The starting design is an antibody Fv set against a ricin B lectin domain-containing protein from Boletus.

Target, possibly a single domain: MVNFPNIPAQGVQFRLRARDSEYVIYSRTQNDPLVWHYNGPPYNDQIFTLIYGTGPRLNLYAIKSVPNGRVLYSRYTAEPNVGNIGGDGTYNDNWFQFIQDDNDPNSFRIYSLASDSVLYSRTTQDPQFGNYTGAKYNDQLWHFEIVSGQ

Starting design: VH: QVQLVQSGAEVKKPGSSVKVSCKASGGTLSRSKISWVRQAPGQGLEWMGGIVLIFDITNYAQKFQGRVTITADESTSTAYMELSSLRSEDTAVYYCARTKRYQPSYDSRTRIRKEIWGQGTTVTVSS VL: QSALTQPASVSASPGQSITISCTGTSSDILDREPVSWYQQHPGKAPKLLIFDDNKRPSGVSHRFSGSKSGNTASLTISGLQAEDEADYYCASLGPVLNIVFGTGTKVTVL

Structure prediction before any mutation:
Amino acid sequence: MVNFPNIPAQGVQFRLRARDSEYVIYSRTQNDPLVWHYNGPPYNDQIFTLIYGTGPRLNLYAIKSVPNGRVLYSRYTAEPNVGNIGGDGTYNDNWFQFIQDDNDPNSFRIYSLASDSVLYSRTTQDPQFGNYTGAKYNDQLWHFEIVSGQ
Amino acid sequence: QVQLVQSGAEVKKPGSSVKVSCKASGGTLSRSKISWVRQAPGQGLEWMGGIVLIFDITNYAQKFQGRVTITADESTSTAYMELSSLRSEDTAVYYCARTKRYQPSYDSRTRIRKEIWGQGTTVTVSS
Amino acid sequence: QSALTQPASVSASPGQSITISCTGTSSDILDREPVSWYQQHPGKAPKLLIFDDNKRPSGVSHRFSGSKSGNTASLTISGLQAEDEADYYCASLGPVLNIVFGTGTKVTVL
């Protein structure tokens, strides 16, 4: 296991772009699904910052929407499996680890220990975005895309 | 059928260390989560820590941080828990458990959780 | 001290139903945290009965059911049988991704 080394500093704004699909994650407060992926013009609901975990949550991060302040969650059986909620990481399912890929050091998986799952984005079959517990696939690989003017 | 077979009982002196093994028989540990749970005589279950094998992520209970080390060797399908600086209150039965969560595919609505436990290893710490 | 409190013991006659409660010591610990239930016979390893509040693994009798309302989870054993005499533990994630077991409940079949 190798944590991804180039994690944005606190306060740095970024989009999460899937390596292969090139879609970005959005997080919004109306119109289901509240969290999904998108392949179109840039909008503010694609911009996040990190809340850094401390103490027992070292190397864990909450992923906070800049425009609305909600944090992402990942759940195993409860639906929606990926969504957002208020607070600054109140719940265990708000905390993610960014795991460097063994074969592509510039890419990472977004892993939730609480749901034992990674986020994915694909273009081939529905559902095109979500979480997954199972084998490693390339459509689970992401990049931080830093927002200019940071 | 997969079984977890743990190493045999141990009697240890205070200040020493113990390393308990947990071997998968009839299968592998790959893509599994291994947890270590202990139970002192007449007491409840106490989680010590675990390892997520696909990503090699360890997580330890705060109480054991600095004294416990959890490792795994996928080539031998064996997980290990080592507890150092033993005291009499570490006398317990130590269990390993393998949890495997499984979705057949991205589009599956089925969420499976299979869990098996080892038989337990009694560790007695006495002078 | 455990963050999950269970009654120390429950007893009933064969064929009856019992319910074992599991309550977080803080007001919202279990509200969003998935709860598991375990059965443990004397001298044996625990066995998973329920995960994610109300899901049964394959091979677990339909006599066992789980539910959760707010900060309290419940395990119900219907049609109580002699082999149900055991200790029962709830479990969930604690506030820092640690696993917490409940205090345990001894079930006696009369």
């Amino acid at each position: 296991m190798v944590n991804f080394p180039n994690i944005p500093a606190q306060g740095v704004q970024f989009r999460l772009r899937a390596r292969d699909s090139e879609y970005v994650i959005y997080s919004r407060t109306q119109n289901d699904p509240l969290v999904w992926h998108y392949n179109g013009p840039p909008y503010n609901d694609q911009i996040f910052t990190l809340i850094y975990g401390t103490g027992p949550r070292l190397n864990l991060y909450a992923i906070k929407s800049v425009p609305n302040g909600r944090v992402l969650y990942s759940r195993y059986t409860a639906e929606p499996n990926v969504g957002n909620i208020g607070g600054d990481g109140t719940y265990n399912d708000n905390w993610f680890q960014f795991i460097q890929d063994d074969n592509d050091p510039n890419s990472f998986r977004i892993y939730s220990l609480a749901s034992d799952s990674v986020l994915y984005s694909r273009t081939t079959q529905d559902p095109q975005f979500g979480n997954y517990t199972g084998a490693k696939y390339n459509d689970q690989l992401w990049h931080f895309e830093i927002v200019s003017g940071q | 059928q997969v079984q977890l077979v743990q190493s045999g009982a141990e009697v240890k002196k205070p200040g020493s260390s113990v390393k308990v093994s947990c071997k998968a028989s009839g299968g592998t540990l790959s893509r599994s989560k291994i947890s270590w749970v202990r139970q002192a005589p007449g007491q409840g279950l106490e989680w010590m820590g675990g390892i997520v094998l696909i990503f090699d992520i360890t997580n330890y209970a705060q109480k054991f941080q600095g004294r416990v080390t959890i490792t795994a060797d996928e080539s031998t399908s064996t997980a290990y828990m080592e507890l150092s600086s033993l005291r009499s209150e570490d006398t317990a039965v130590y269990y390993c458990a393998r949890t495997k969560r499984y979705q057949p595919s991205y589009d599956s609505r089925t969420r499976i959780r299979k869990e098996i436990w080892g038989q337990g290893t009694t560790v007695t710490v006495s002078s | 001290q455990s963050a999950l409190t269970q009654p120390a013991s429950v007893s009933a006659s064969p064929g009856q139903s019992i319910t074992i409660s599991c309550t977080g010591t803080s007001s919202d610990i279990l509200d969003r945290e998935p709860v598991s239930w375990y059965q443990q016979h004397p001298g044996k390893a625990p066995k998973l009965l329920i995960f994610d509040d109300n899901k049964r693994p394959s091979g677990v009798s339909h006599r066992f059911s789980g539910s959760k309302s707010g900060n309290t989870a419940s395990l119900t054993i219907s049609g109580l049988q002699a082999e149900d005499e055991a200790d029962y533990y709830c479990a969930s994630l604690g506030p820092v991704l640690n696993i917490v077991f409940g205090t345990g409940t001894k079930v006696t079949v009369l």

Nothing here has been made or assayed, and all structures and outcomes are computed. Numbering is sequential along each chain. Binder residues are marked heavy or light, and all others are the target's.

Heavy F55 in CDR-H2 rests against I99, R109, Y111, V118 and K136. In CDR-H3, heavy Q103 pairs backbones with T133, heavy Y106 sits among Y120, R122, Y132 and Y137, and heavy R111 lies on Y76. The light chain gathers around N92.

Trial 1 swaps F to L at heavy position 55, Q to F at heavy 103 and R to A at light 32. Against the start, predicted binding is far worse. No reliable pose emerges, so new contacts cannot be read. The swaps remove a ring beside Y111, an amide beside T133 and a side chain touching Y91, and any of these might matter.

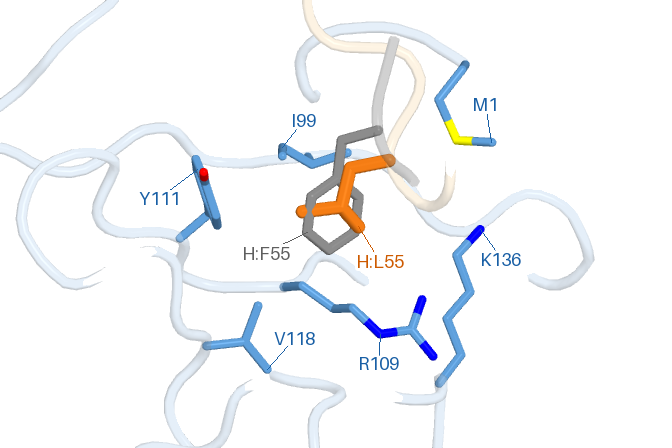
F to L at heavy 55, old side chain gray and new orange, with target I99, Y111 and K136 in blue. Here and below, any dashes link polar atoms that lie close in one sampled model; the description keeps to bonds found in a majority of the models.

Trial 2 swaps D to E at heavy 56, N to D at heavy 59 and G to R at light 94. Predicted affinity moves sharply downward. The glycine's backbone hydrogen bond to N92 disappears, as do heavy-chain bonds to K136 and the Y76 backbone. Arginine may not fit where glycine did.

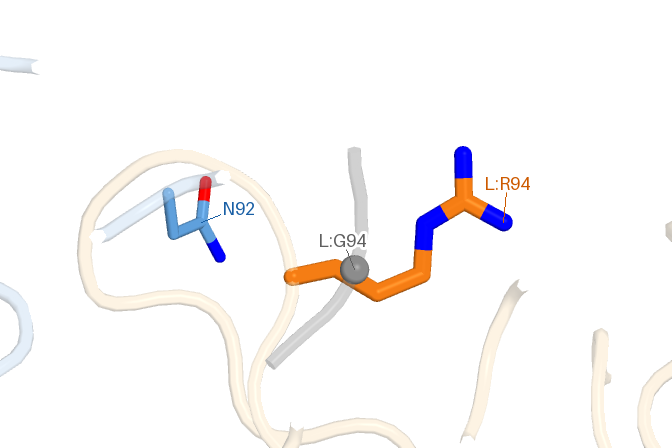
G to R at light 94, with target N92.

Trial 3 swaps V to S at light 96, and the binder is expected to bind more tightly. Both residues touch P56, but light L93 gains a backbone hydrogen bond to N92 while light L97 leaves A114. The small polar side chain may let the loop settle differently. This becomes the current lead.

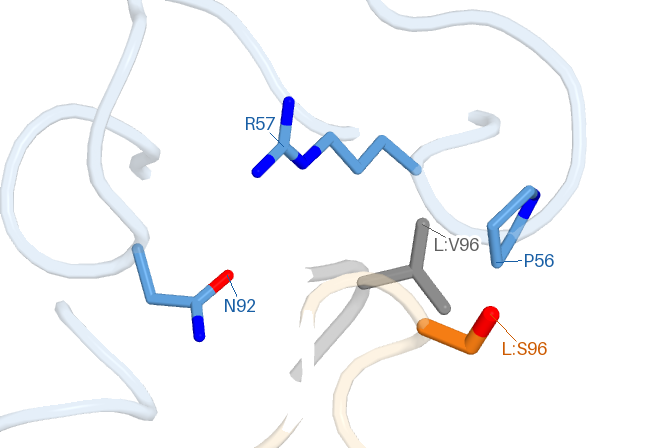
V to S at light 96, with target P56, R57 and N92.

Trial 4 swaps F to M at heavy 55, Y to Q at heavy 106 and R to E at heavy 111. This variant's modelled hold is far weaker. Two interface rings go and a charge beside Y76 reverses, but the pose is too uncertain to assign a cause.

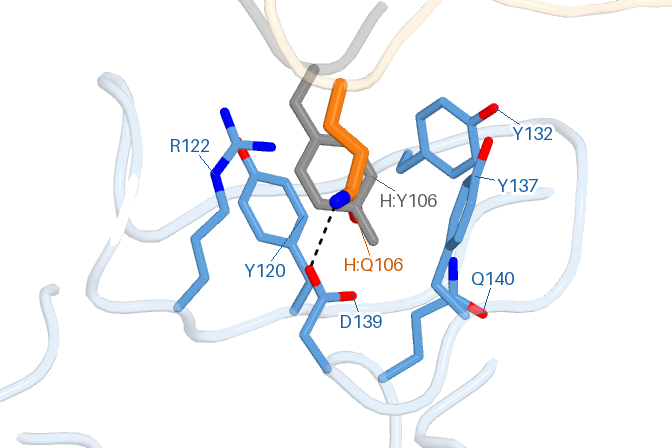
Y to Q at heavy 106, with target Y120, Y132 and D139.

Trial 5 swaps F to Y at heavy 55 and D to G at heavy 56. Against the current lead, predicted binding is better. Tyrosine keeps all the phenylalanine's partners, and glycine grazes V2 where aspartate grazed M1. Heavy I57 reaches I99, and heavy R111 trades its hydrogen bond to Y76 for bonds to N131 and T133. A retained ring on a more flexible loop may explain the gain. Both swaps carry forward.

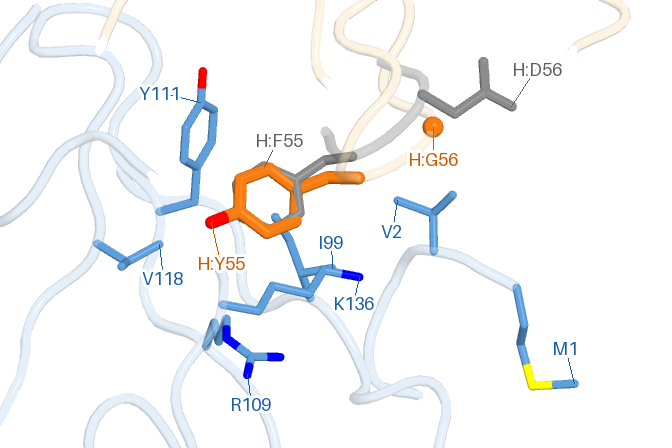
F to Y at heavy 55 and D to G at heavy 56, with target V2, I99 and Y111.

Trial 6 swaps K to G at heavy 33 and I to Q at heavy 54. Predicted affinity shows no clear movement. The lysine only brushed L113. Glutamine exchanges contact with A135 for a hydrogen bond to the G134 backbone, perhaps offset by heavy Y55 leaving R109 and V118. Neither swap is kept.

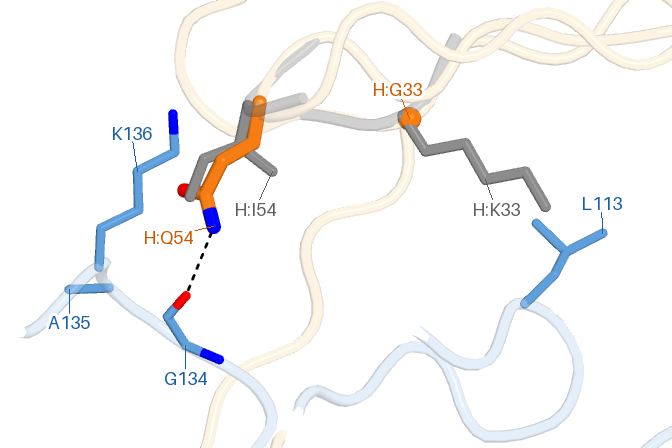
K to G at heavy 33 and I to Q at heavy 54, with target L113 and G134.

Trial 7 swaps R to H at heavy 101, and the binder is expected to bind about as tightly. Histidine keeps the T133 contact and adds a hydrogen bond to D116, with no evident benefit. The current lead stands.

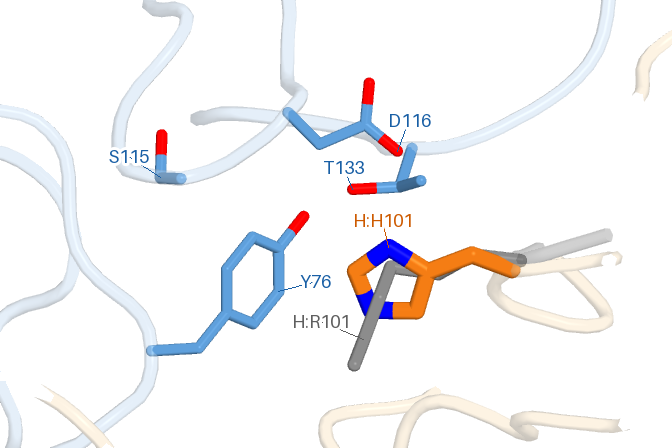
R to H at heavy 101, with target D116 and T133.

Trial 8 swaps E to N at light 33 and L to F at light 93. The modelled hold is essentially unchanged. Asparagine preserves the hydrogen bond to N92, which apparently needs no charge. Phenylalanine keeps A114 but leaves N92, where light L97 gains a backbone bond. Neither swap is kept.

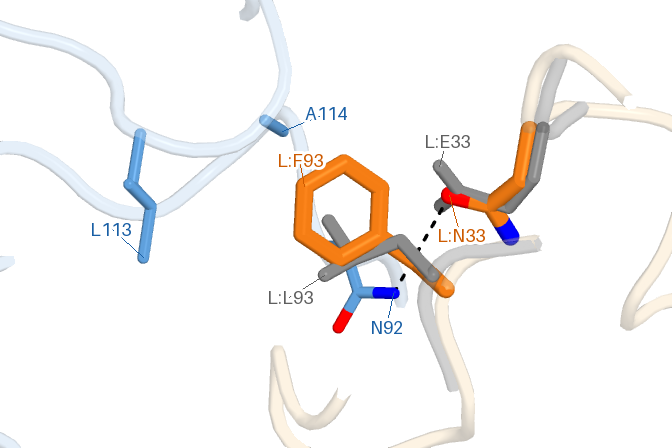
E to N at light 33 and L to F at light 93, with target N92 and A114.

Trial 9 swaps I to F at heavy 57 and L to F at light 93. Against the current lead, predicted binding is far worse. Heavy F57 gives up I99 and Y111 for L113, and heavy Y55 loses R109. Since the light swap was tolerated in trial 8, a poorly fitting ring at heavy 57 is the likelier cause.

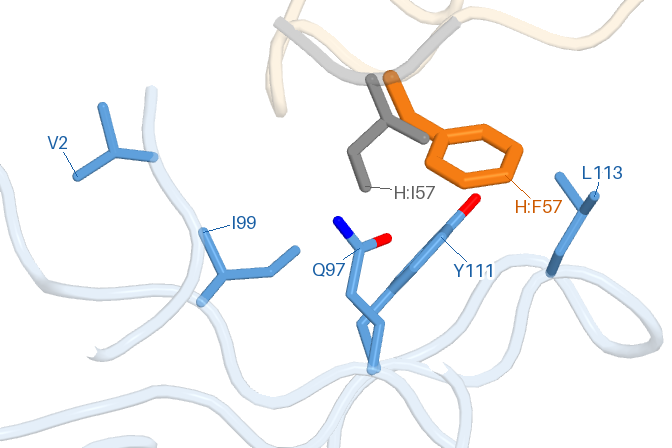
I to F at heavy 57, with target Q97, I99, Y111 and L113.

Trial 10 swaps V to Y at heavy 52 and R to L at heavy 111. Predicted affinity moves downward. Leucine still touches Y76 but cannot make arginine's hydrogen bonds to N131 and T133. The tyrosine, like the valine, hardly meets the target, yet may crowd its own loop, since heavy Y55 loses R109 and heavy I57 loses I99.

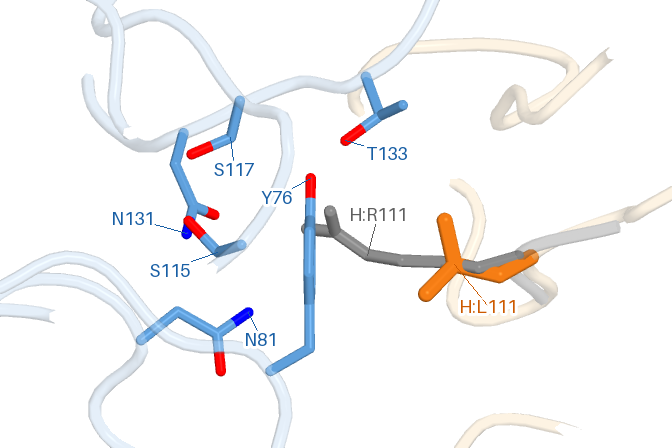
R to L at heavy 111, with target Y76, N131 and T133.

Trial 11 swaps I to G at heavy 57, Q to I at heavy 103 and Y to V at heavy 106. The binder is expected to bind far less tightly. Each position retains only glancing contact. Packing against I99 and Y111, backbone pairing with T133 and the aromatic contacts around Y132 fall away together, so their costs cannot be separated.

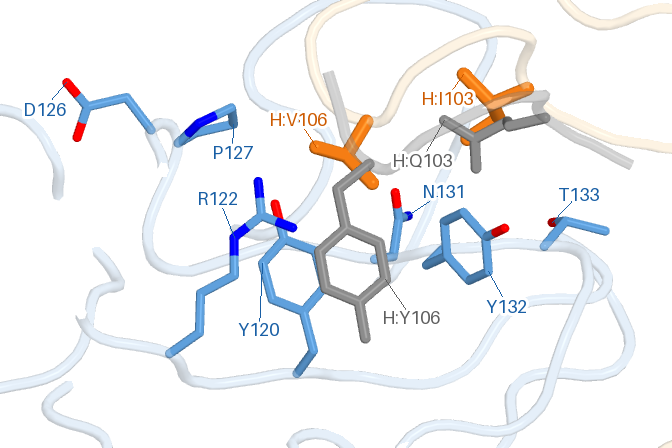
Q to I at heavy 103 and Y to V at heavy 106, with target Y132 and T133.

Trial 12 swaps G to P at heavy 56 and I to S at heavy 57. The modelled hold is weaker. Proline settles against V2 and serine hydrogen-bonds to Q97, but isoleucine's contacts with I99 and Y111 vanish. A polar bond may not repay that nonpolar packing, and proline may also constrain the loop.

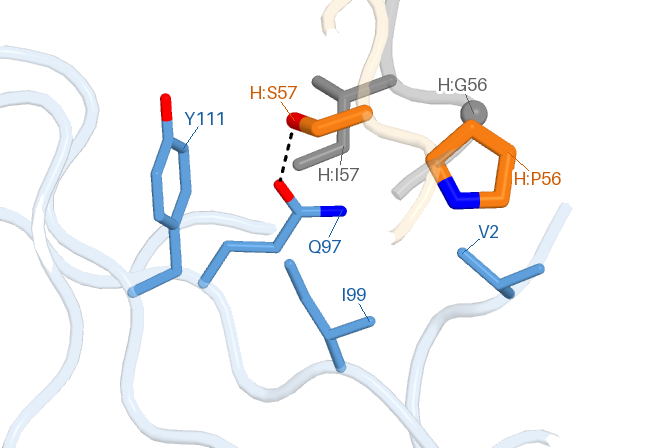
G to P at heavy 56 and I to S at heavy 57, with target V2, Q97 and I99.

Trial 13 swaps R to E at heavy 31, N to V at heavy 59 and R to H at heavy 101. Against the current lead, predicted binding is better. Valine makes hydrophobic contact with L113, which asparagine only grazed, histidine again bonds to D116, and heavy Q103 gains Y76. Heavy 31 has no steady contact either way. Histidine alone was neutral, so the gain probably needs at least one of the other swaps. All three carry forward.

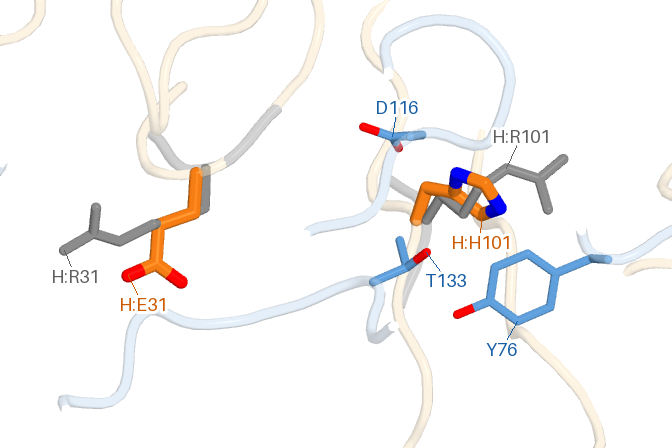
R to E at heavy 31 and R to H at heavy 101, with target Y76, D116 and T133.

Trial 14 swaps Y to D at heavy 106 and S to G at light 96. Predicted affinity stays about level. Aspartate loses tyrosine's broad packing and its hydrogen bonds to D139 and Q140, while glycine only skims P56. The contacts do not explain this tolerance. The current lead stands.

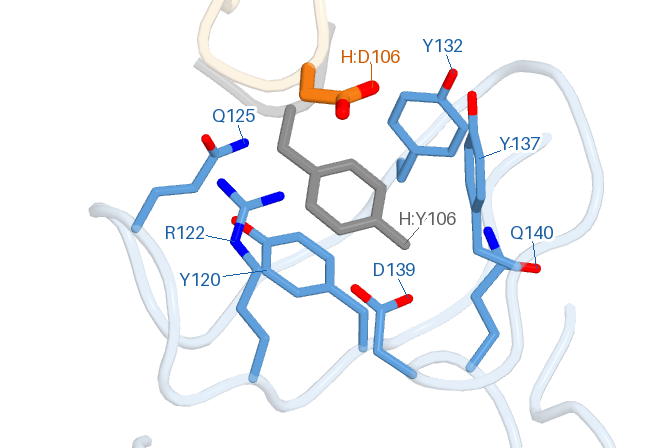
Y to D at heavy 106, with target R122, Y132, D139 and Q140.

Trial 15 swaps Y to E at heavy 55 and R to L at heavy 111. The modelled hold is far weaker. Glutamate keeps I99 and Y111 but loses R109, V118 and K136, suggesting that this patch prefers a ring to an acid despite its positive charges. Leucine forfeits hydrogen bonds to S115 and T133, so either swap may contribute.

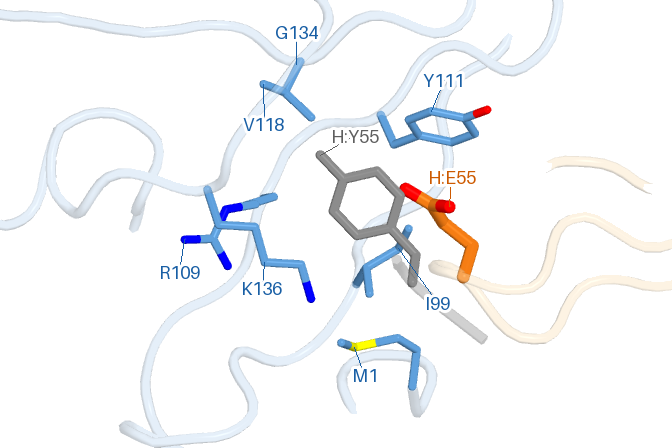
Y to E at heavy 55, with target R109, Y111, V118 and K136.

The best design comes from trial 13 and is predicted to bind far better than the start. It carries light S96 and heavy E31, Y55, G56, V59 and H101.

Final design: VH: QVQLVQSGAEVKKPGSSVKVSCKASGGTLSESKISWVRQAPGQGLEWMGGIVLIYGITVYAQKFQGRVTITADESTSTAYMELSSLRSEDTAVYYCARTKHYQPSYDSRTRIRKEIWGQGTTVTVSS VL: QSALTQPASVSASPGQSITISCTGTSSDILDREPVSWYQQHPGKAPKLLIFDDNKRPSGVSHRFSGSKSGNTASLTISGLQAEDEADYYCASLGPSLNIVFGTGTKVTVL

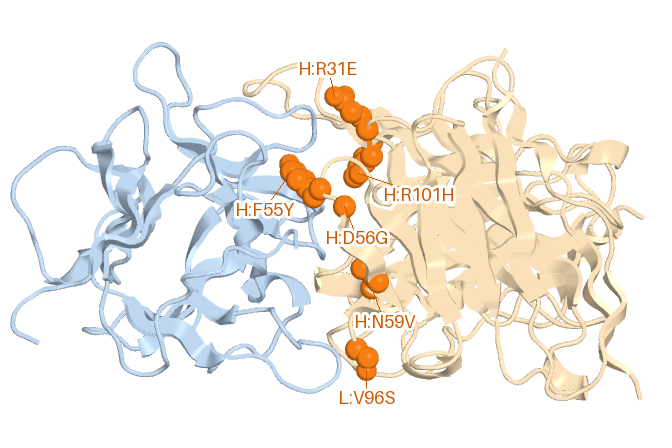
The final complex, target pale blue and binder pale orange, with side chains changed from the start as orange spheres.

The predictions favor a CDR-H2 that covers the patch around I99, Y111 and L113, with an aromatic ring at heavy 55, glycine at heavy 56 and branched nonpolar side chains at heavy 57 and 59. Around Y76 and T133 they favor the hydrogen bonding of heavy Q103 and R111. Near N92 and P56 they favor small residues, light G94 and S96. Heavy Y106 makes extensive contacts yet appears replaceable.

The modelled results argue against losing the ring at heavy 55, enlarging or shrinking heavy I57, removing the polar groups of heavy Q103 or R111, and putting arginine at light 94. Only the benefit of light S96 is isolated by a single swap, and the other preferences are inferred from swaps made together.